# Designing a minibinder for a SnoaL-like polyketide cyclase

The target is a SnoaL-like polyketide cyclase from Chitinophaga.

Target sequence: MKPIYMLLLVLHTAGLTHAQTIKKGTMEKNKEVVRKLYEEALNKRHLHLLQDLVSPEYTAIQGVKGPAGFETTLNGILKGFADAHWDVQEYIAEGDKVMVRWKFQGTHTGQFAAYAPTGKAVNNDGLGIYQLKDGKVVTTQVYTDRLSFLQQLGILPKEI

Starting binder sequence: SMTIEEQLEDLIRRLQELLRQYQELERAKGRPHPEIARLISIIKQLIIVVKSTLNAYKAGPENRQDADYQAVINIIRKLIAALEAKLARLRRE

Co-folded model of the target and the binder:
């Protein structure tokens, strides 16, 4: 093998290792953004952090853009469950996405969606998939165990 | 495909029909039937829940998430199927 081919292989391998390190750093930064979102902004009610964590490009399902749209959704939850707490179980980062899995805890003391307050406590599993751009949340997908949630609130029967 | 609103409206109609069928069955038994009475009470509550869900959906974009509404719709469909199966069983008794 000619010496120049050995040098080119070393440089190519070093370039790939450098790119992999940058991807890892980005994934760790994205995971930290979502950690701050849940463990500081949401759980500690540090809502001013949303300006730093949520992109102006983010659109809530109802069309409200940016951190204000995210806060509107959150305020709907907090109105129903003033003591809301997201007990995070794990974070998984891959590419530009972070998955978070939690147990939601709260007492239903206010209006939440269609449901007048029941006074009942819930412990409800949830999963969120967050897409980030430039270290800020641009999209969310949230999945929860809605049947168990409504059964725990006494809104739906446990048995037919 | 049906919109969220149309699906909720359809569920109300289906539950109202089920309510009528269970009430007819209760009358046909000619005596107290605790299981049928319980199921009638459940159907009445489900109608209230779906009507409240429809009203909340129509009231505005705040807190509106189509994925959450679709989850409720899917749950109610499964409950309707279970109520239909029980109706068929109870008619054979």
């Amino acid at each position: 093998m000619k010496p120049i081919y050995m040098l080119l292989l070393v440089l190519h391998t070093a370039g790939l290792t450098h790119a992999q390190t940058i991807k890892k750093g980005t994934m760790e930064k994205n995971k930290e953004v979502v950690r701050k979102l849940y463990e500081e902004a949401l759980n500690k009610r540090h809502l001013h952090l949303l300006q730093d964590l949520v992109s102006p490009e983010y659109t809530a399902i109802q069309g409200v853009k940016g951190p204000a749209g995210f806060e509107t959704t959150l305020n709907g939850i907090l109105k129903g469950f003033a003591d809301a707490h997201w007990d995070v179980q794990e974070y998984i980062a891959e590419g530009d996405k972070v998955m978070v899995r939690w147990k939601f805890q709260g007492t239903h003391t206010g209006q939440f969606a269609a449901y007048a307050p029941t006074g009942k406590a819930v412990n409800n599993d949830g999963l969120g998939i967050y897409q980030l751009k430039d270290g800020k949340v641009v999209t969310t997908q949230v999945y929860t165990d809605r049947l168990s949630f409504l059964q725990q609130l006494g809104i739906l029967p446990k048995e037919i | 495909s049906m919109t969220i609103e149309e699906q909720l409206e359809d569920l109300i109609r289906r539950l109202q029909e089920l309510l009528r069928q269970y009430q007819e069955l209760e009358r046909a038994k000619g005596r107290p039937h605790p299981e049928i009475a319980r199921l009638i009470s459940i159907i009445k509550q489900l109608i209230i829940v779906v009507k409240s869900t429809l009203n909340a959906y129509k009231a505005g974009p705040e807190n509106r998430q189509d994925a959450d509404y679709q989850a409720v719709i899917n749950i109610i469909r499964k409950l309707i199927a279970a109520l239909e199966a029980k109706l068929a069983r109870l008619r054979r008794e």

All structures and outcomes here are computed predictions, not measurements.

## V to L at position 72

Binder V72, in helix 3, grazes target Y115, R146 and L150. Does leucine give better predicted affinity than the reference (the best design so far, initially the starting binder)?

Result: No, much poorer predicted affinity. The mutant cannot be placed reliably on the target and is dropped. The longer side chain may not fit here.

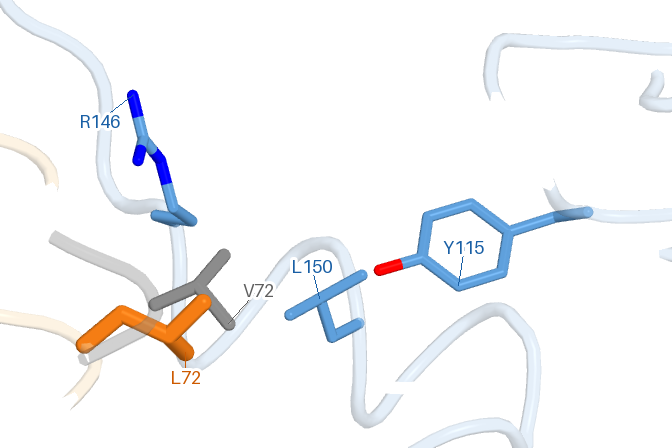
V to L at position 72 with target Y115, R146 and L150; close-ups show the old side chain gray, the new one orange and target residues blue. Dashes in these pictures mark polar contacts in a single prediction; a bond that most other predictions lack is treated as absent in the text.

## P to H at position 61

Binder P61, in a loop, just brushes target Q62. With histidine here, would the binder be expected to bind more poorly?

Result: Yes, far more poorly in the prediction, so proline stays. No dependable binding arrangement emerges. Proline restricts the backbone, and the loop may rely on that stiffness.

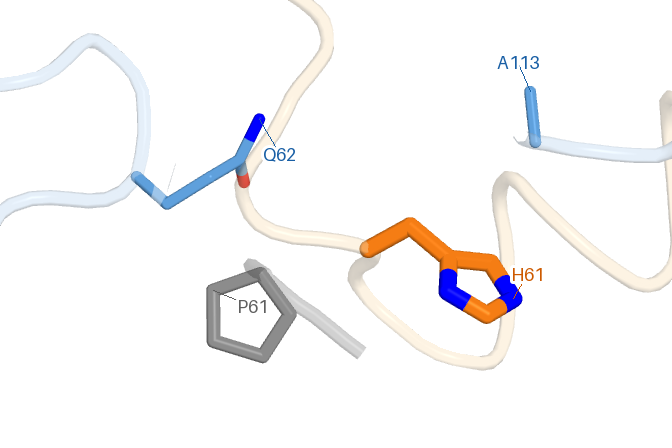
P to H at position 61, overlaid on the reference pose, with target Q62 and A113.

## V to I at position 49

Binder V49, in helix 2, rests against target I155. Does isoleucine raise predicted binding?

Result: It doesn't; it lowers predicted binding sharply, and valine is kept. The mutant's position on the target is uncertain. Both residues are hydrophobic and branched, so the extra carbon may crowd a snug contact.

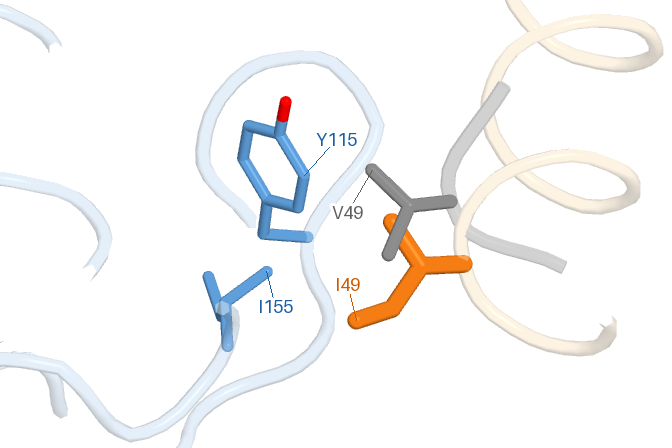
V to I at position 49, with target Y115 and I155.

## I to N at position 75

Binder I75, in helix 3, lies against target R146 and L147. What verdict describes the predicted binding consequence of asparagine?

Result: Improvement. This mutant becomes the reference. N75 keeps the L147 contact, and the binder shifts. Binder Q45 now meets target I155, while binder I48 touches target Y115 and binder S52 hydrogen-bonds to it. Binder L39, I42 and A56 lose their packing against target I160, P157 and A114, respectively. The benefit may come from this reseating of helix 2, and from a neutral polar group suiting the site.

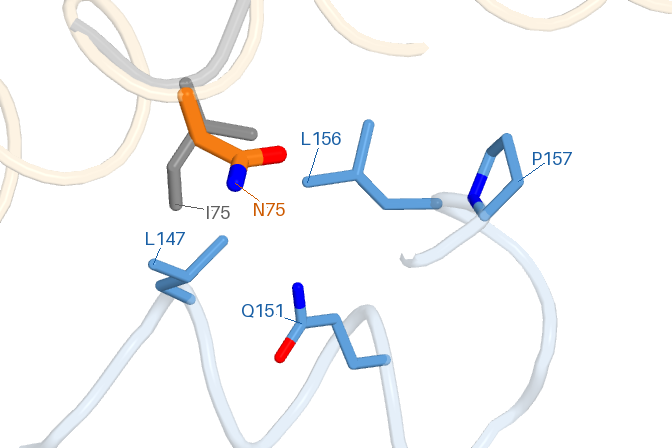
I to N at position 75, with the old binder overlaid on the new pose and target L147, Q151, L156 and P157.

## E to I at position 62

Binder E62, in a loop, has no consistent partner on the target. Is the isoleucine mutant a predicted gain, loss or neutral for binding?

Result: Loss, and a large one in the prediction. Glutamate stays. I62 touches target M99, but the binder adopts a different pose. An exposed hydrophobic group may draw it into a less favorable arrangement.

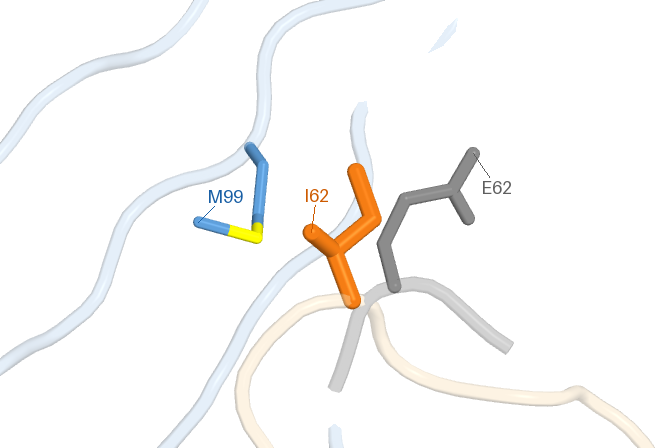
E to I at position 62, with the old binder overlaid on the new pose and target M99.

## N to D at position 75

Binder N75 sits against target L147. Does aspartate give better predicted affinity than the reference has?

Result: No, far poorer predicted affinity. No trustworthy pose is found, and asparagine remains. Aspartate has almost the same shape, but it is charged and lacks a side-chain hydrogen-bond donor. Burying that charge beside a leucine is probably costly.

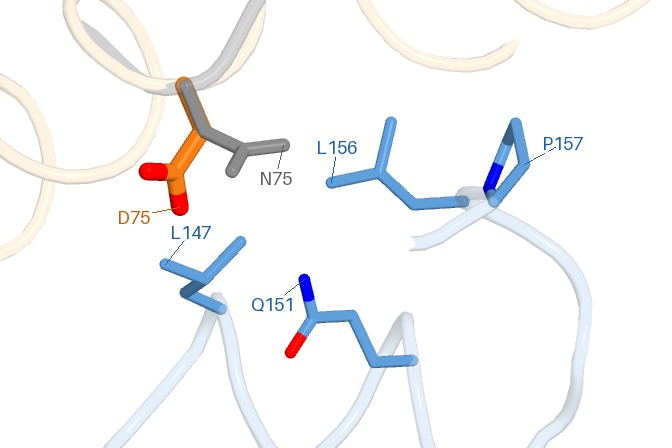
N to D at position 75, overlaid on the reference pose, with target L147, Q151, L156 and P157.

## R to M at position 38

Binder R38, in helix 2, makes glancing contact with target I160. Suppose methionine were present: would predicted binding be poorer?

Result: Yes, much poorer predicted binding, so arginine is retained. The mutant has no well-defined placement on the target. The faint original contact does not explain so large an effect.

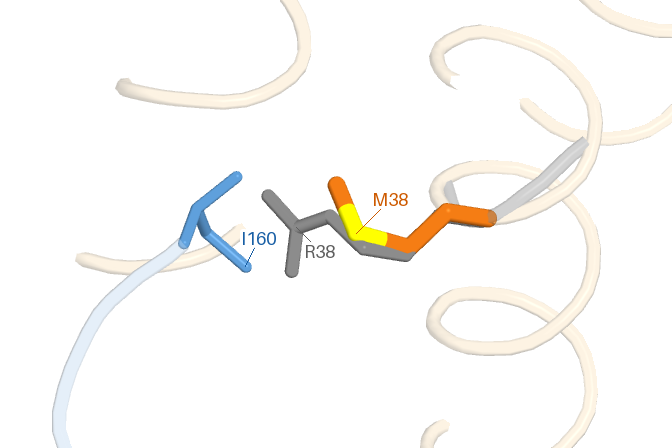
R to M at position 38, overlaid on the reference pose, with target I160.

## I to F at position 48

Binder I48, in helix 2, leans on target Y115. Does phenylalanine raise predicted binding?

Result: It does, and this mutant, which also carries N75, is the new reference. F48 contacts both A114 and Y115, so its broad ring probably covers this nonpolar patch more fully. Binder L46, V49 and P61 gain contacts with target P157, L156 and I61, respectively, while binder Q45 stops packing against target I155.

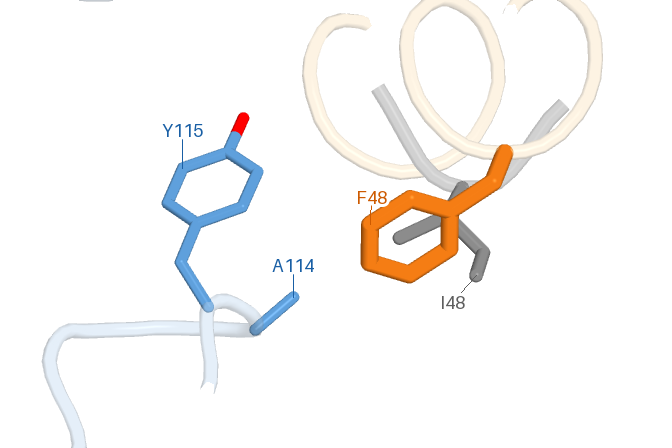
I to F at position 48, with target A114 and Y115.

## F to D at position 48

Binder F48 covers target A114 and Y115. What is the predicted effect of aspartate on binding?

Result: Decline. The predicted drop is steep, and phenylalanine stays. D48 has no lasting target contact, and the pose shifts. Binder S52 switches its hydrogen bond from target Y115 to R146, binder I42 takes over target P157 from binder L46, and binder V49 leaves target I155. A short, charged side chain is presumably a poor substitute for a ring on this patch.

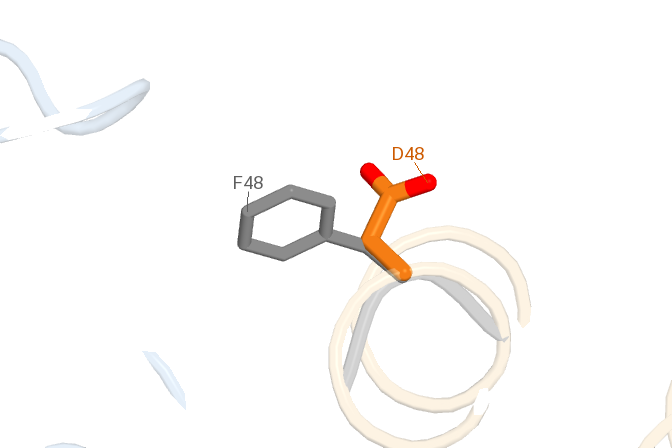
F to D at position 48, with the old binder overlaid on the new pose and no target residue near enough to draw.

## P to V at position 61

Binder P61 now nestles against target I61. Should valine be labelled a predicted gain, loss or neutral for binding?

Result: Loss. Predicted binding falls heavily, no reliable pose emerges, and proline is kept. Valine is nonpolar and similar in size, yet fares badly, as histidine does. This suggests that proline's hold on the backbone matters.

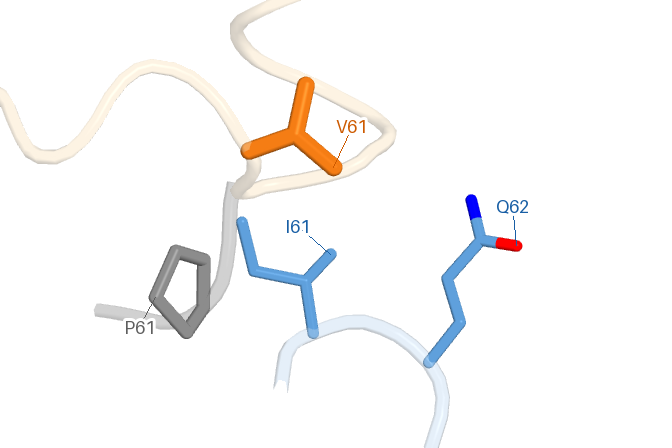
P to V at position 61, overlaid on the reference pose, with target I61 and Q62.

## N to H at position 75

Binder N75 contacts target L147. Does histidine give this binder better predicted affinity than the reference has?

Result: Yes, better predicted affinity. The mutant, with F48 and H75, becomes the reference. H75 fits against target L147, L156 and K158, and hydrogen-bonds to Q151 and the backbone of P157 and K158. Binder V49 gives up its contact with target L156. Like asparagine, histidine can be polar without being charged, and its larger ring appears to reach more partners.

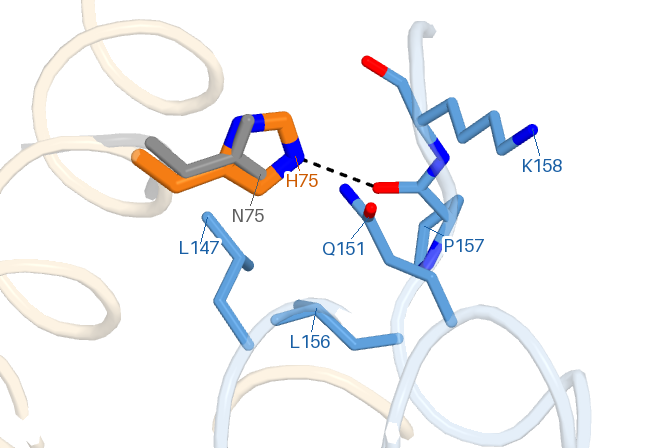
N to H at position 75, with target L147, Q151, L156, P157 and K158.

## F to Y at position 48

Binder F48 lies across target A114 and Y115. If tyrosine took its place, would the modelled binder be a poorer one?

Result: Yes, it is predicted to be poorer, so the replacement is dropped. Y48 hydrogen-bonds to the backbone of target A116, but no longer packs against A114 and Y115. Binder S52 also loses its hydrogen bond to Y115. Satisfying the added hydroxyl may pull the ring off the patch.

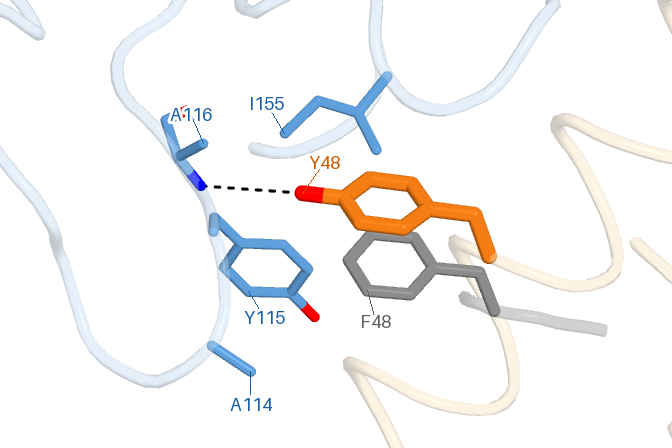
F to Y at position 48, with target A114, Y115, A116 and I155.

## L to Y at position 39

Binder L39, in helix 2, only skims target I160. Does tyrosine raise predicted binding?

Result: It doesn't; predicted binding is essentially flat, and leucine stays. Y39 makes fuller contact with I160, but extra packing at this edge of the interface seems to add little.

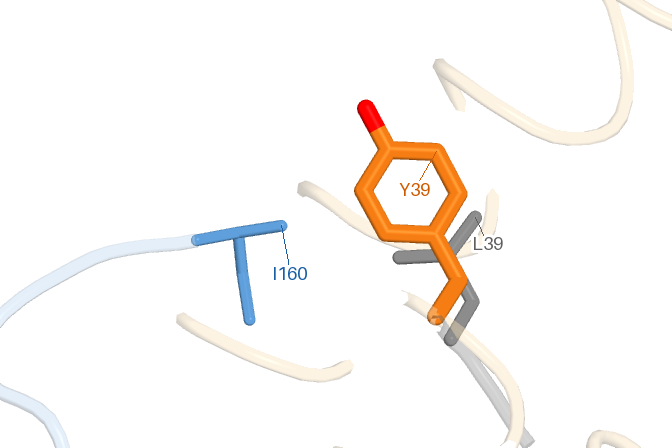
L to Y at position 39, with target I160.

## V to D at position 72

Binder V72 is now tucked against target R146, L147 and L150. Which word sums up the predicted binding consequence of aspartate?

Result: Decline. The predicted fall is large, and valine is retained. D72 touches L147 but lies near target D145, which probably repels it. Binder F48 loses target A114, and binder S52 loses its hydrogen bond to target Y115, although binder D68 is no longer close to D145. Together with the leucine mutant, this suggests a site for something small and nonpolar.

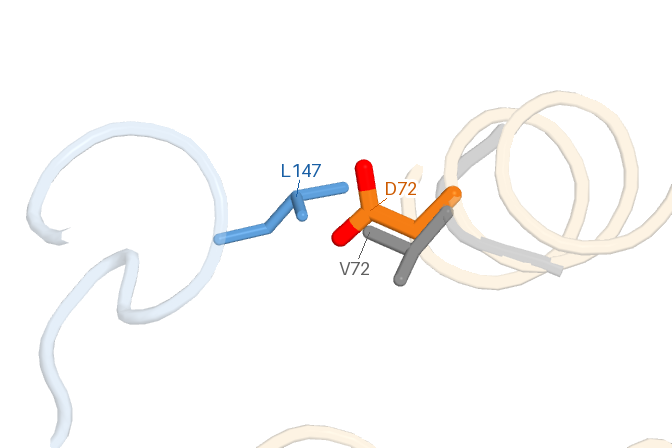
V to D at position 72, with the old binder overlaid on the new pose and target L147.

## A to P at position 59

Binder A59, in helix 2, lightly touches target I61. Is proline a predicted gain, loss or neutral for binding?

Result: Neutral, by prediction, so the reference is unchanged. P59 makes no regular target contact. Binder K58 replaces binder P61 against target I61, and binder Q65 hydrogen-bonds to the backbone of target V142. These changes may cancel out, and proline is likely tolerated because the helix is ending.

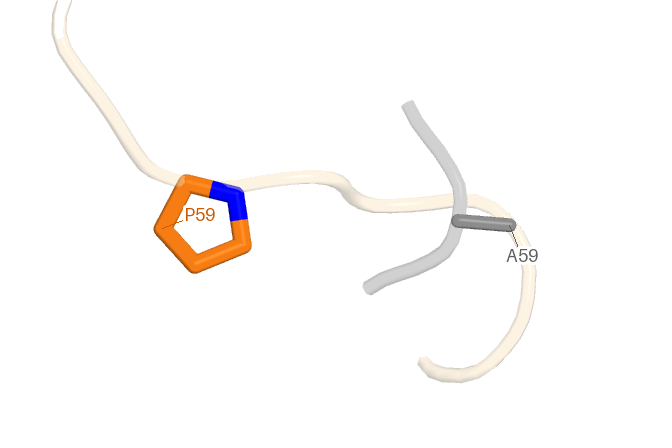
A to P at position 59, with the old binder overlaid on the new pose and no target residue near enough to draw.

## A to R at position 67

Binder A67, in helix 3, has no persistent contact with the target. Does arginine give better predicted affinity than the reference has?

Result: No, about equal predicted affinity, and alanine stays. R67 finds no stable partner either, so it probably remains in solvent.

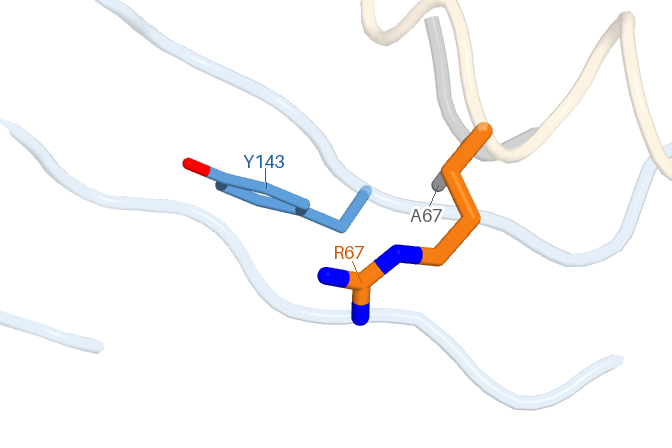
A to R at position 67, with target Y143.

## A to W at position 82

Binder A82, in helix 3, sits against target I160. Suppose tryptophan were present: would predicted binding be poorer?

Result: Yes, far poorer predicted binding, and the replacement is discarded. W82 still touches I160, but binder F48, V72 and L79 lose contact with target A114, L150 and E159, respectively. The bulky ring may wedge the partners apart.

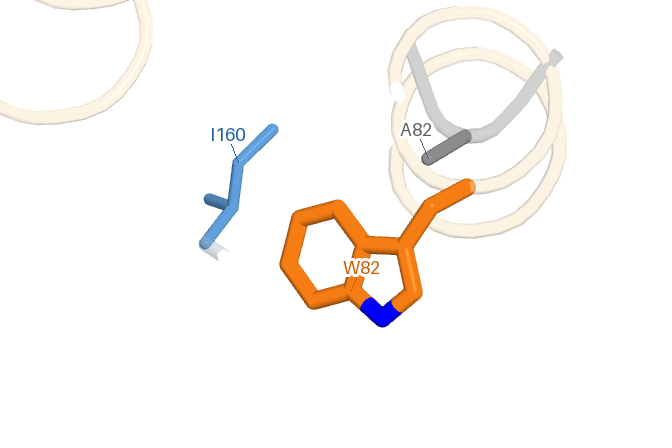
A to W at position 82, with target I160.

## What this target wants from a binder

The best design carries I to F at position 48 and I to H at position 75, the latter by way of asparagine. It is predicted to bind far better than the starting binder, with a confidently modelled interface.

Final binder sequence: SMTIEEQLEDLIRRLQELLRQYQELERAKGRPHPEIARLISIIKQLIFVVKSTLNAYKAGPENRQDADYQAVINHIRKLIAALEAKLARLRRE

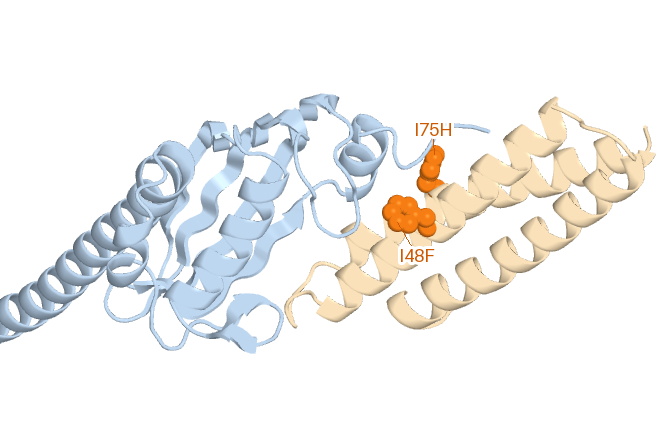
The final complex, with the target pale blue, the binder pale orange and side chains that differ from the start as orange spheres.

On binder helix 2, the predictions favor an aromatic ring without a hydroxyl at position 48, covering target A114 and Y115. Beside it, binder S52 hydrogen-bonds to target Y115, and a compact valine at 49 meets target I155. In the following loop, they favor proline at 61, against target I61.

On helix 3, they favor valine at 72, against target R146, L147 and L150, and histidine at 75, where it both packs and forms hydrogen bonds. A small alanine at 82 joins binder L79, L83 and K86 around target I160. Binder D68 and Y69 engage target R146, through a salt bridge and a hydrogen bond respectively, though neither is varied here.

The predictions argue against negative charge at binder positions 48, 72 and 75, extra bulk at 49, 72 and 82, and the hydrophobic replacements tried at 38 and 62. Those tried at 39, 59 and 67 leave predicted binding about the same.